# Side-chain substitutions in a minibinder against YycO

The target was YycO, from Bacillales.

Target sequence: MGGNSSNEKKSHYLNAKKLNKKIKKGHFFYTPSSTYGANHGHVGLFYSKTAIVESVPGSGVRRISVSKRRVDNKGAVLKSVTVSTKKRDAAANWANSRVGKDKYSTNFFNNRTTSHYGDKNCSKLIWSAYKLKAHIDLDNDKGKGVYPRDIRDSKLTKKVATI

Starting binder sequence: DIWDEIAKELDRIAKKYKKDGIFIQLAFLSRLEKNLGEPPFERKGVTKEMAEDLEKLAKKMSIEEQKEHVKELRKAGFYQ

Computed backbone of the complex, before any changes:
Amino acid sequence: MGGNSSNEKKSHYLNAKKLNKKIKKGHFFYTPSSTYGANHGHVGLFYSKTAIVESVPGSGVRRISVSKRRVDNKGAVLKSVTVSTKKRDAAANWANSRVGKDKYSTNFFNNRTTSHYGDKNCSKLIWSAYKLKAHIDLDNDKGKGVYPRDIRDSKLTKKVATI
Amino acid sequence: DIWDEIAKELDRIAKKYKKDGIFIQLAFLSRLEKNLGEPPFERKGVTKEMAEDLEKLAKKMSIEEQKEHVKELRKAGFYQ
């Protein structure tokens, strides 16, 4: 989506110590995030307890330390995908395989049908990872675009913690 | 299909006006809202030429397709 930005006045770092016990490979976070007045949100995938893979403006698909990621003070949540650990691991591994290869795309108009290996926004990365490696569709309300809130609110996910 | 054609055109328009793709897609949303008789989200920085390009693009969509896209974005929370 519009990327990784959080308002520094109203954001905080992920608290790795408290959340580390709850973070598992293949989990994801959602945070409110706005661009040009549109609160589109952002999602990123945990590759491990210490690493996030996400697609962001400027970098495309990147890996960043959990300790360096900021999220909004209100509305950020840690989510699990309700599939086997093996499938969550495979999804995270696939997303990590895209680091440094796929560029950022602002396309949210029809990104459900675009290539899994093309330029992608934040939600497309997570959606594709689970579509390819777990054969599930995290966008339960199907539309032409895959949005961060569709991933957050998927019936195939469970809240693990408030961040 | 029509959705892919529109997406490519939005990208082309963003490049033409040297604007962020999110900005153009939100300006397009406002055009669709106007076409549907709904109160559009007002956008600063949309020139007359840009608005005309976006309207020409909107006319490639049926009214039903325009309604579908506006509904999807409202559900996705883009109106804040």

All structures and all changes in binding described here were predicted by computation, and none was checked by experiment.

## 1. Design W3F

The W3F substitution altered the binder's first helix, where Trp3 lay against target Phe109 and Lys144. It was predicted to impair binding, and the starting sequence remained the working design. Phe3 instead touched target Asn110 and hydrogen-bonded to it through the binder backbone. The smaller ring probably could not span the surface that tryptophan had covered.

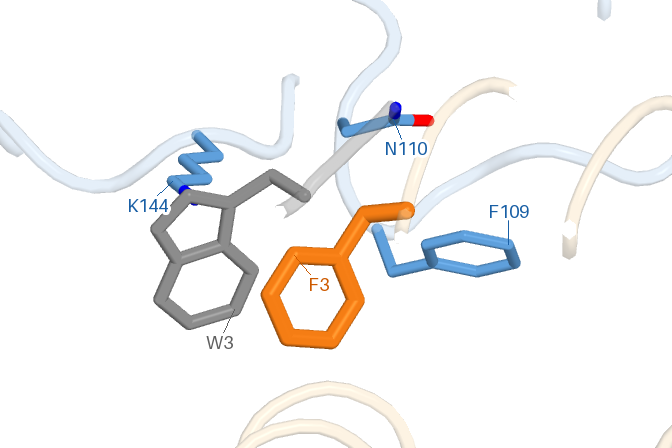
W3F beside target Phe109, Asn110 and Lys144, with the old side chain in gray, the new one in orange and target residues in blue. Each close-up shows one of several predicted models, with close polar atoms joined by dashes; the text goes by what most predictions agree on, which may be fewer bonds.

## 2. Design D11E

D11E lengthened Asp11, an acidic helix 1 residue with no persistent target contact. The design was predicted to bind better and became the working design. Glu11 made no lasting contact either, and a hydrogen bond from the binder's Ala76 backbone to target Arg149 disappeared, so the contacts did not explain the gain. Glutamate's greater preference for helices may have contributed.

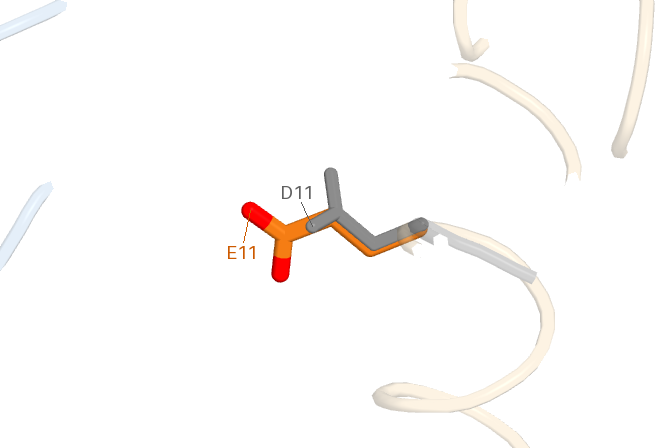
D11E, with no target residue near enough to be drawn.

## 3. Design A76L

In helix 4, A76L enlarged an alanine that rested on target Tyr147. Predicted affinity was lower, and alanine was retained. Leu76 reached both Phe108 and Tyr147 of the target, but binder Trp3 left target Phe109 and binder Ile22 left target Tyr36. The extra bulk appeared to shift the binder, trading established contacts for new ones along helix 4.

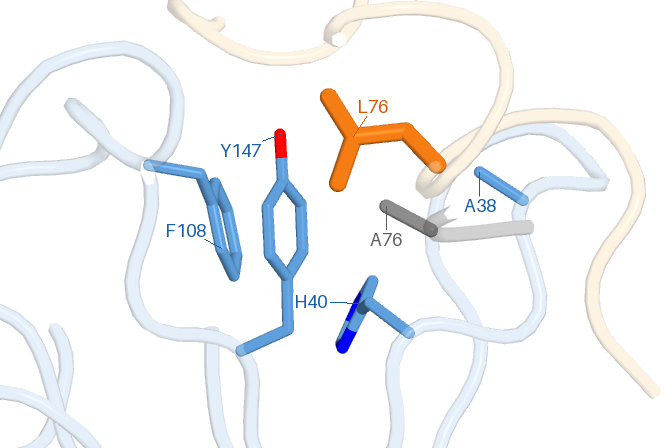
A76L near target Ala38, His40, Phe108 and Tyr147, with the old binder superimposed on the new pose.

## 4. Design I6M+Q25L

I6M+Q25L changed Ile6 in helix 1, which touched target Phe109, and Gln25 in helix 2, which hydrogen-bonded to the target backbone at Thr106 and Phe108. The result was a poorer predicted binder and was discarded. Met6 still touched Phe109, whereas Leu25 only grazed Phe108. Losing hydrogen bonds without gaining packing was a plausible cause, although neither substitution was tested alone.

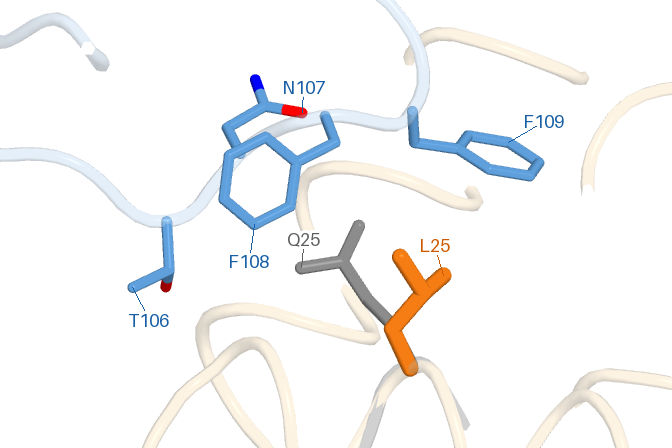
Q25L beside target Thr106, Asn107, Phe108 and Phe109.

## 5. Design A7K

A7K placed lysine in helix 1, where Ala7 sat against target Phe109. A large predicted loss followed, and the working design stood. No reliable bound arrangement emerged, so new contacts could not be assigned. A long, charged side chain may simply not have fitted so near the target.

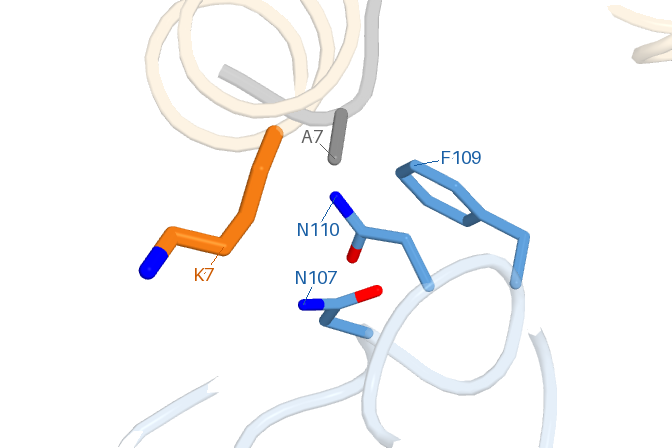
A7K with target Asn107, Phe109 and Asn110.

## 6. Design A7D+F23R

A7D+F23R replaced the same alanine together with Phe23 of helix 2, which leaned on target Tyr36. The pair was predicted to bind far worse and was dropped. Asp7 hydrogen-bonded to target Asn107 and still touched Phe109, and Arg23 stayed on Tyr36, but binder Trp3 lost its contact with Phe109. Placing charges against aromatic surfaces was probably costly, though the two effects could not be separated.

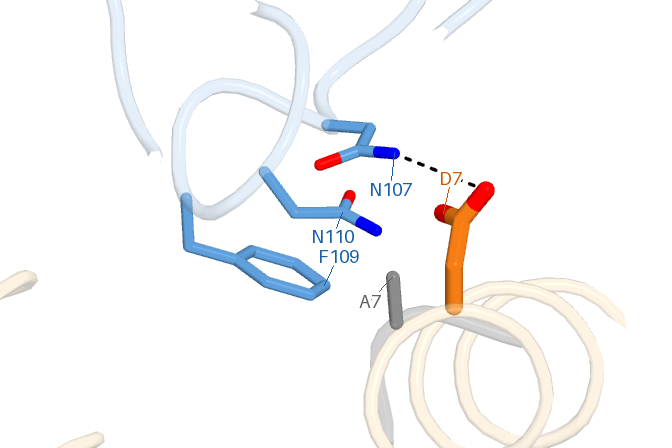
A7D with target Asn107, Phe109 and Asn110.

## 7. Design F78L

In the binder's C-terminal loop, F78L removed a ring that nestled against target His40, Phe108 and Tyr147. This design was predicted to bind worse and was not kept. Leu78 retained only His40, suggesting that a smaller, aliphatic side chain could not bridge this aromatic cluster.

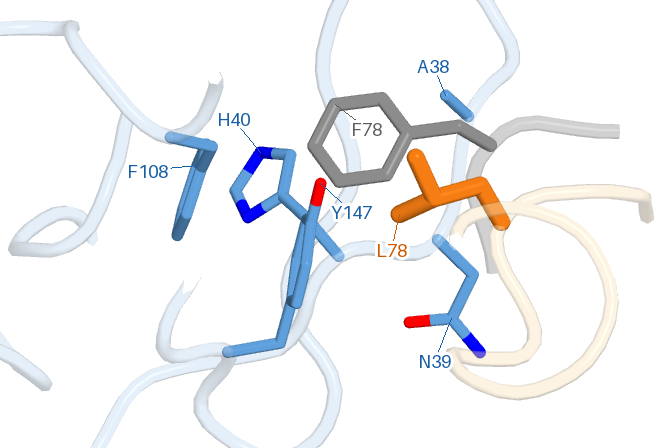
F78L among target Ala38, Asn39, His40, Phe108 and Tyr147.

## 8. Design F78W

F78W exchanged the same phenylalanine, with its contacts to target His40, Phe108 and Tyr147, for tryptophan. The substitution was predicted to improve binding and joined D11E in the working design. Trp78 preserved those contacts and added target Ala38, while the binder's Ala76 backbone regained its hydrogen bond to target Arg149. The broader indole ring probably filled the site more completely.

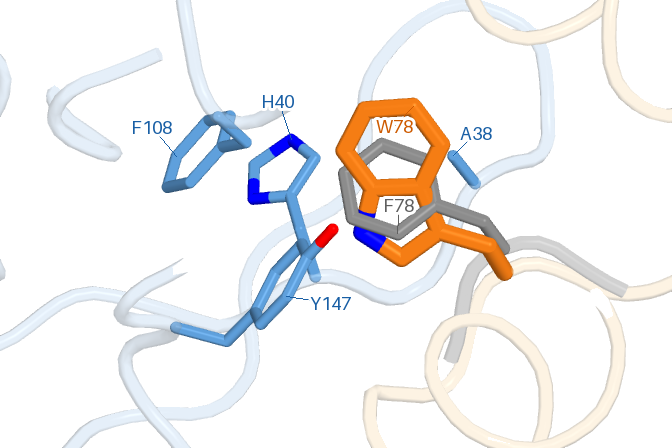
F78W among target Ala38, His40, Phe108 and Tyr147.

## 9. Design W3F+G77Y

W3F+G77Y altered binder Trp3, which touched target Phe109 and Lys144, and the loop residue Gly77, which shared a backbone-to-backbone hydrogen bond with target Asn39. Predicted affinity was much lower, and neither substitution was adopted. Tyr77 lay against target Ala38 and His40 in place of that bond, Phe3 merely brushed Lys144, and binder Ile6 and Ile22 lost aromatic contacts. W3F alone had been less damaging in an earlier background, so the tyrosine may have added to the harm by displacing the binder.

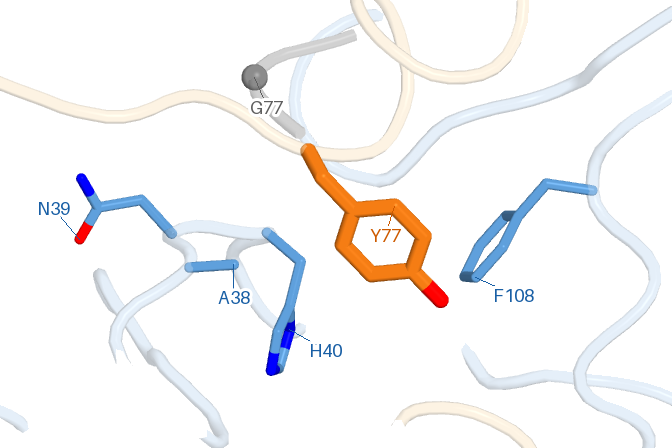
G77Y near target Ala38, Asn39, His40 and Phe108, with the old binder superimposed on the new pose.

## 10. Design E42K+Y79H

E42K+Y79H involved two binder loop residues: Glu42 had no stable target contact, and Tyr79 only skimmed target Gly37. The design was a better predicted binder, and both substitutions entered the working design. Neither Lys42 nor His79 engaged the target consistently, and the contacts with target Ala38 and Arg149 that had accompanied F78W were lost. The contacts therefore offered no explanation, and neither substitution could be credited individually.

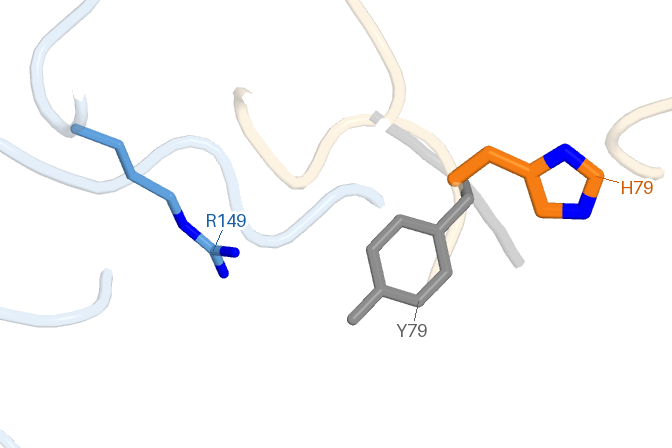
Y79H with target Arg149.

## 11. Design W78V

W78V put a short, branched residue where the binder's tryptophan met target His40, Phe108 and Tyr147. It was predicted to impair binding severely, so tryptophan stayed. Val78 lost the whole cluster and scarcely reached target Ala38. Together with the leucine result, this suggested that the position needed a large aromatic surface.

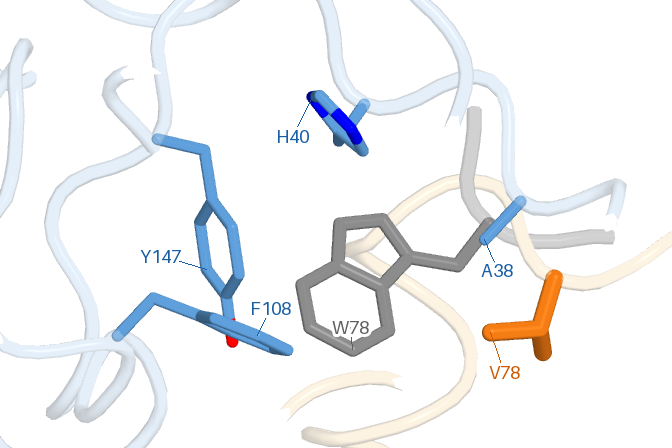
W78V among target Ala38, His40, Phe108 and Tyr147.

## 12. Design Q25H+K75H

Q25H+K75H replaced binder Gln25, hydrogen-bonded to the target backbone at Thr106 and Phe108, and Lys75 of helix 4, which formed a salt bridge with target Asp141. Predicted binding was essentially unchanged, and the working design was retained. Those polar interactions vanished, His25 settled against target Phe108 and Phe109, and His75 hardly touched target Arg149. The new ring packing may have offset the losses.

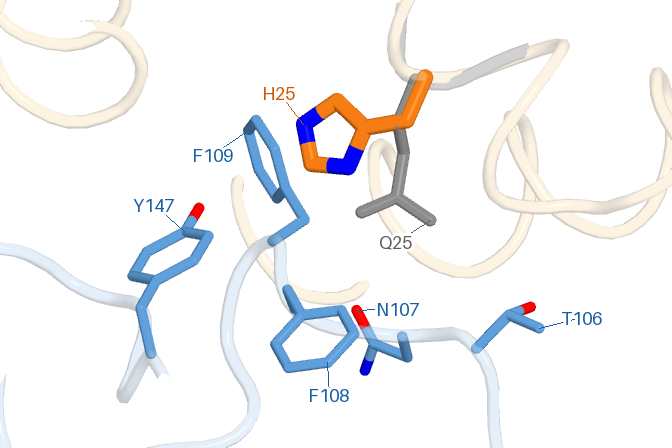
Q25H with target Thr106, Asn107, Phe108, Phe109 and Tyr147.

## 13. Design A76I

A76I introduced isoleucine at the helix 4 alanine that contacted target Tyr147. This was a far poorer predicted binder and was set aside. Ile76 left Tyr147 and formed a backbone-to-backbone hydrogen bond with target His40, while binder Glu72 also lost Tyr147. As with leucine, binder Ile22 parted from target Tyr36, again implying that bulk at position 76 pushed the binder out of place.

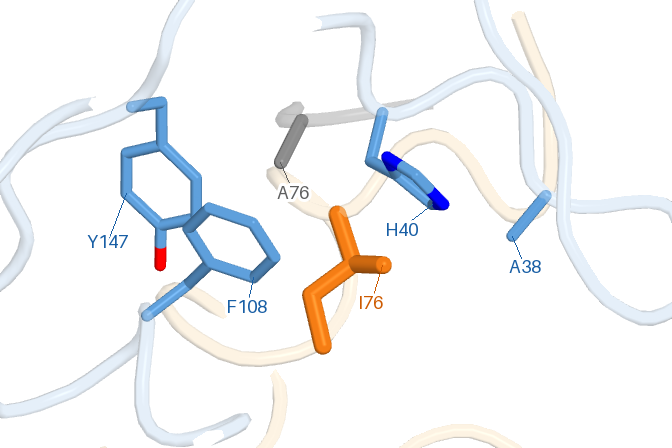
A76I near target Ala38, His40, Phe108 and Tyr147, with the old binder superimposed on the new pose.

## 14. Design K75A+G77D

K75A+G77D changed binder Lys75, the salt-bridge partner of target Asp141, and binder Gly77, whose backbone bonded to that of target Asn39. The outcome was a predicted loss, and the pair was not carried forward. Ala75 had no lasting contact, and Asp77 exchanged the backbone bond for a salt bridge with target Arg149. The new charge pair apparently did not repay what was lost, possibly including a loop shape that favored glycine, but neither substitution was isolated.

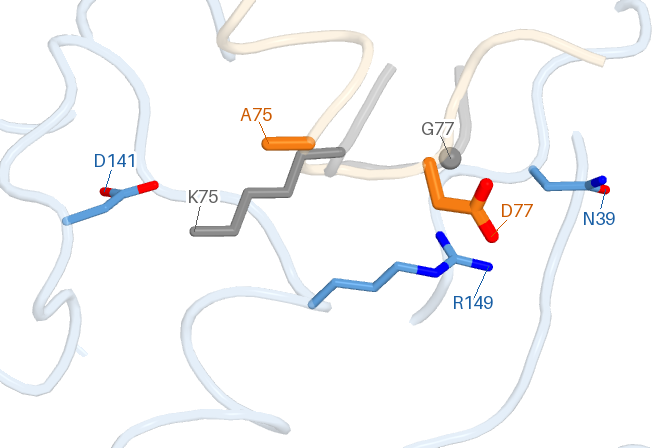
K75A+G77D with target Asn39, Asp141 and Arg149.

## 15. Design A7T

A7T modified binder Ala7, which by now made only glancing contact with target Asn107, Phe109 and Asn110. The design was predicted to bind worse, and alanine remained. Thr7 touched Asn107 and hydrogen-bonded to Asn110, but binder Gln25 lost its bond to the target's Phe108 backbone. Like the lysine and aspartate designs, this pointed to limited room at position 7.

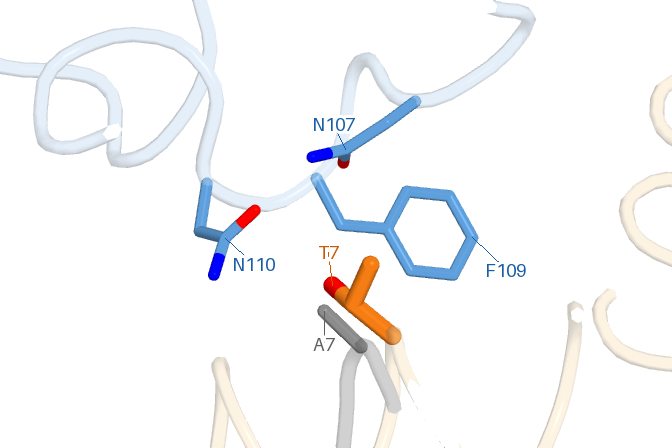
A7T with target Asn107, Phe109 and Asn110.

## 16. Design E72Q

E72Q neutralized Glu72 in helix 4, which touched target Gly143 and Tyr147 and hydrogen-bonded to the target backbone at Lys144 and Gly145. Predicted affinity was about the same, and the substitution was not adopted. Gln72 only brushed target Asp141, Gly143 and Lys144, suggesting that the glutamate's contacts gave little net benefit.

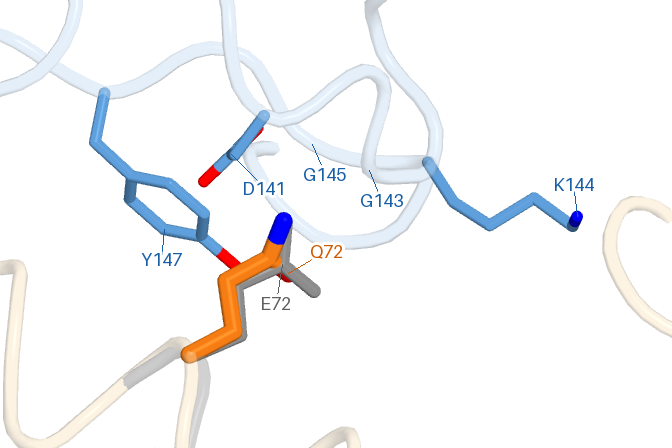
E72Q beside target Asp141, Gly143, Lys144, Gly145 and Tyr147.

## 17. Design E72A

E72A truncated the same glutamate, removing the group that bonded to the target backbone at Lys144 and Gly145. No clear change in binding was predicted, and the working design stood. Ala72 had no persistent target contact. The glutamate's hydrogen bonds may only have balanced the cost of stripping water from its charge.

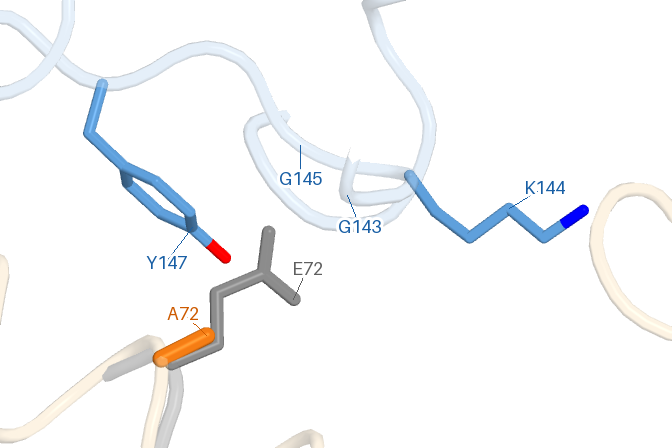
E72A beside target Gly143, Lys144, Gly145 and Tyr147.

## The final design and the preferences of YycO

The best design was D11E+E42K+F78W+Y79H, reached in design 10. It was predicted to bind far better than the starting sequence, and its interface was modelled with confidence.

Final binder sequence: DIWDEIAKELERIAKKYKKDGIFIQLAFLSRLEKNLGEPPFKRKGVTKEMAEDLEKLAKKMSIEEQKEHVKELRKAGWHQ

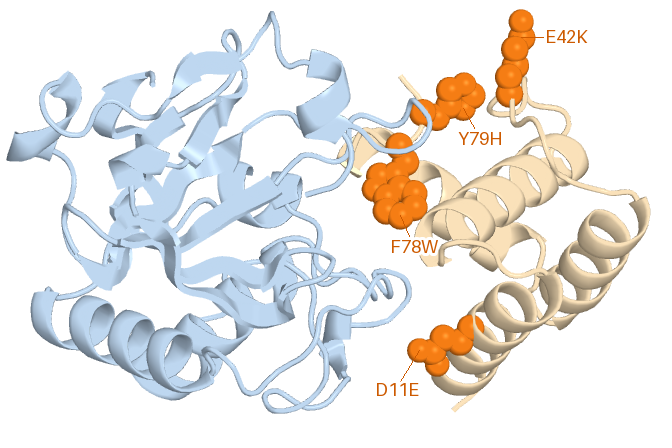
The final complex, with the target in pale blue, the binder in pale orange and the side chains of D11E+E42K+F78W+Y79H as orange spheres.

The predictions favored a binder that covered the aromatic residues of the target's loops. Binder Trp3, Ile6, Leu10 and His69 gathered around target Phe109, while binder Ile22, Phe23 and Leu26 covered target Tyr36. The clearest preference was for a large aromatic side chain at binder position 78, against target His40, Phe108 and Tyr147, where tryptophan was the best residue tried. Tryptophan was also preferred to phenylalanine at position 3.

Beside these anchors, the predictions favored small binder residues: alanine at positions 7 and 76 and, on the evidence of paired substitutions only, glycine at 77. Position 25 appeared to need either hydrogen bonds to the target backbone or compensating packing, whereas the binder's Glu72 side chain was dispensable. Binder Glu11 and the Lys42 and His79 pair were favored without lasting target contacts. The changes to avoid were shrinking the aromatic anchors and crowding the small positions with bulk or charge, even when doing so created a new hydrogen bond or salt bridge.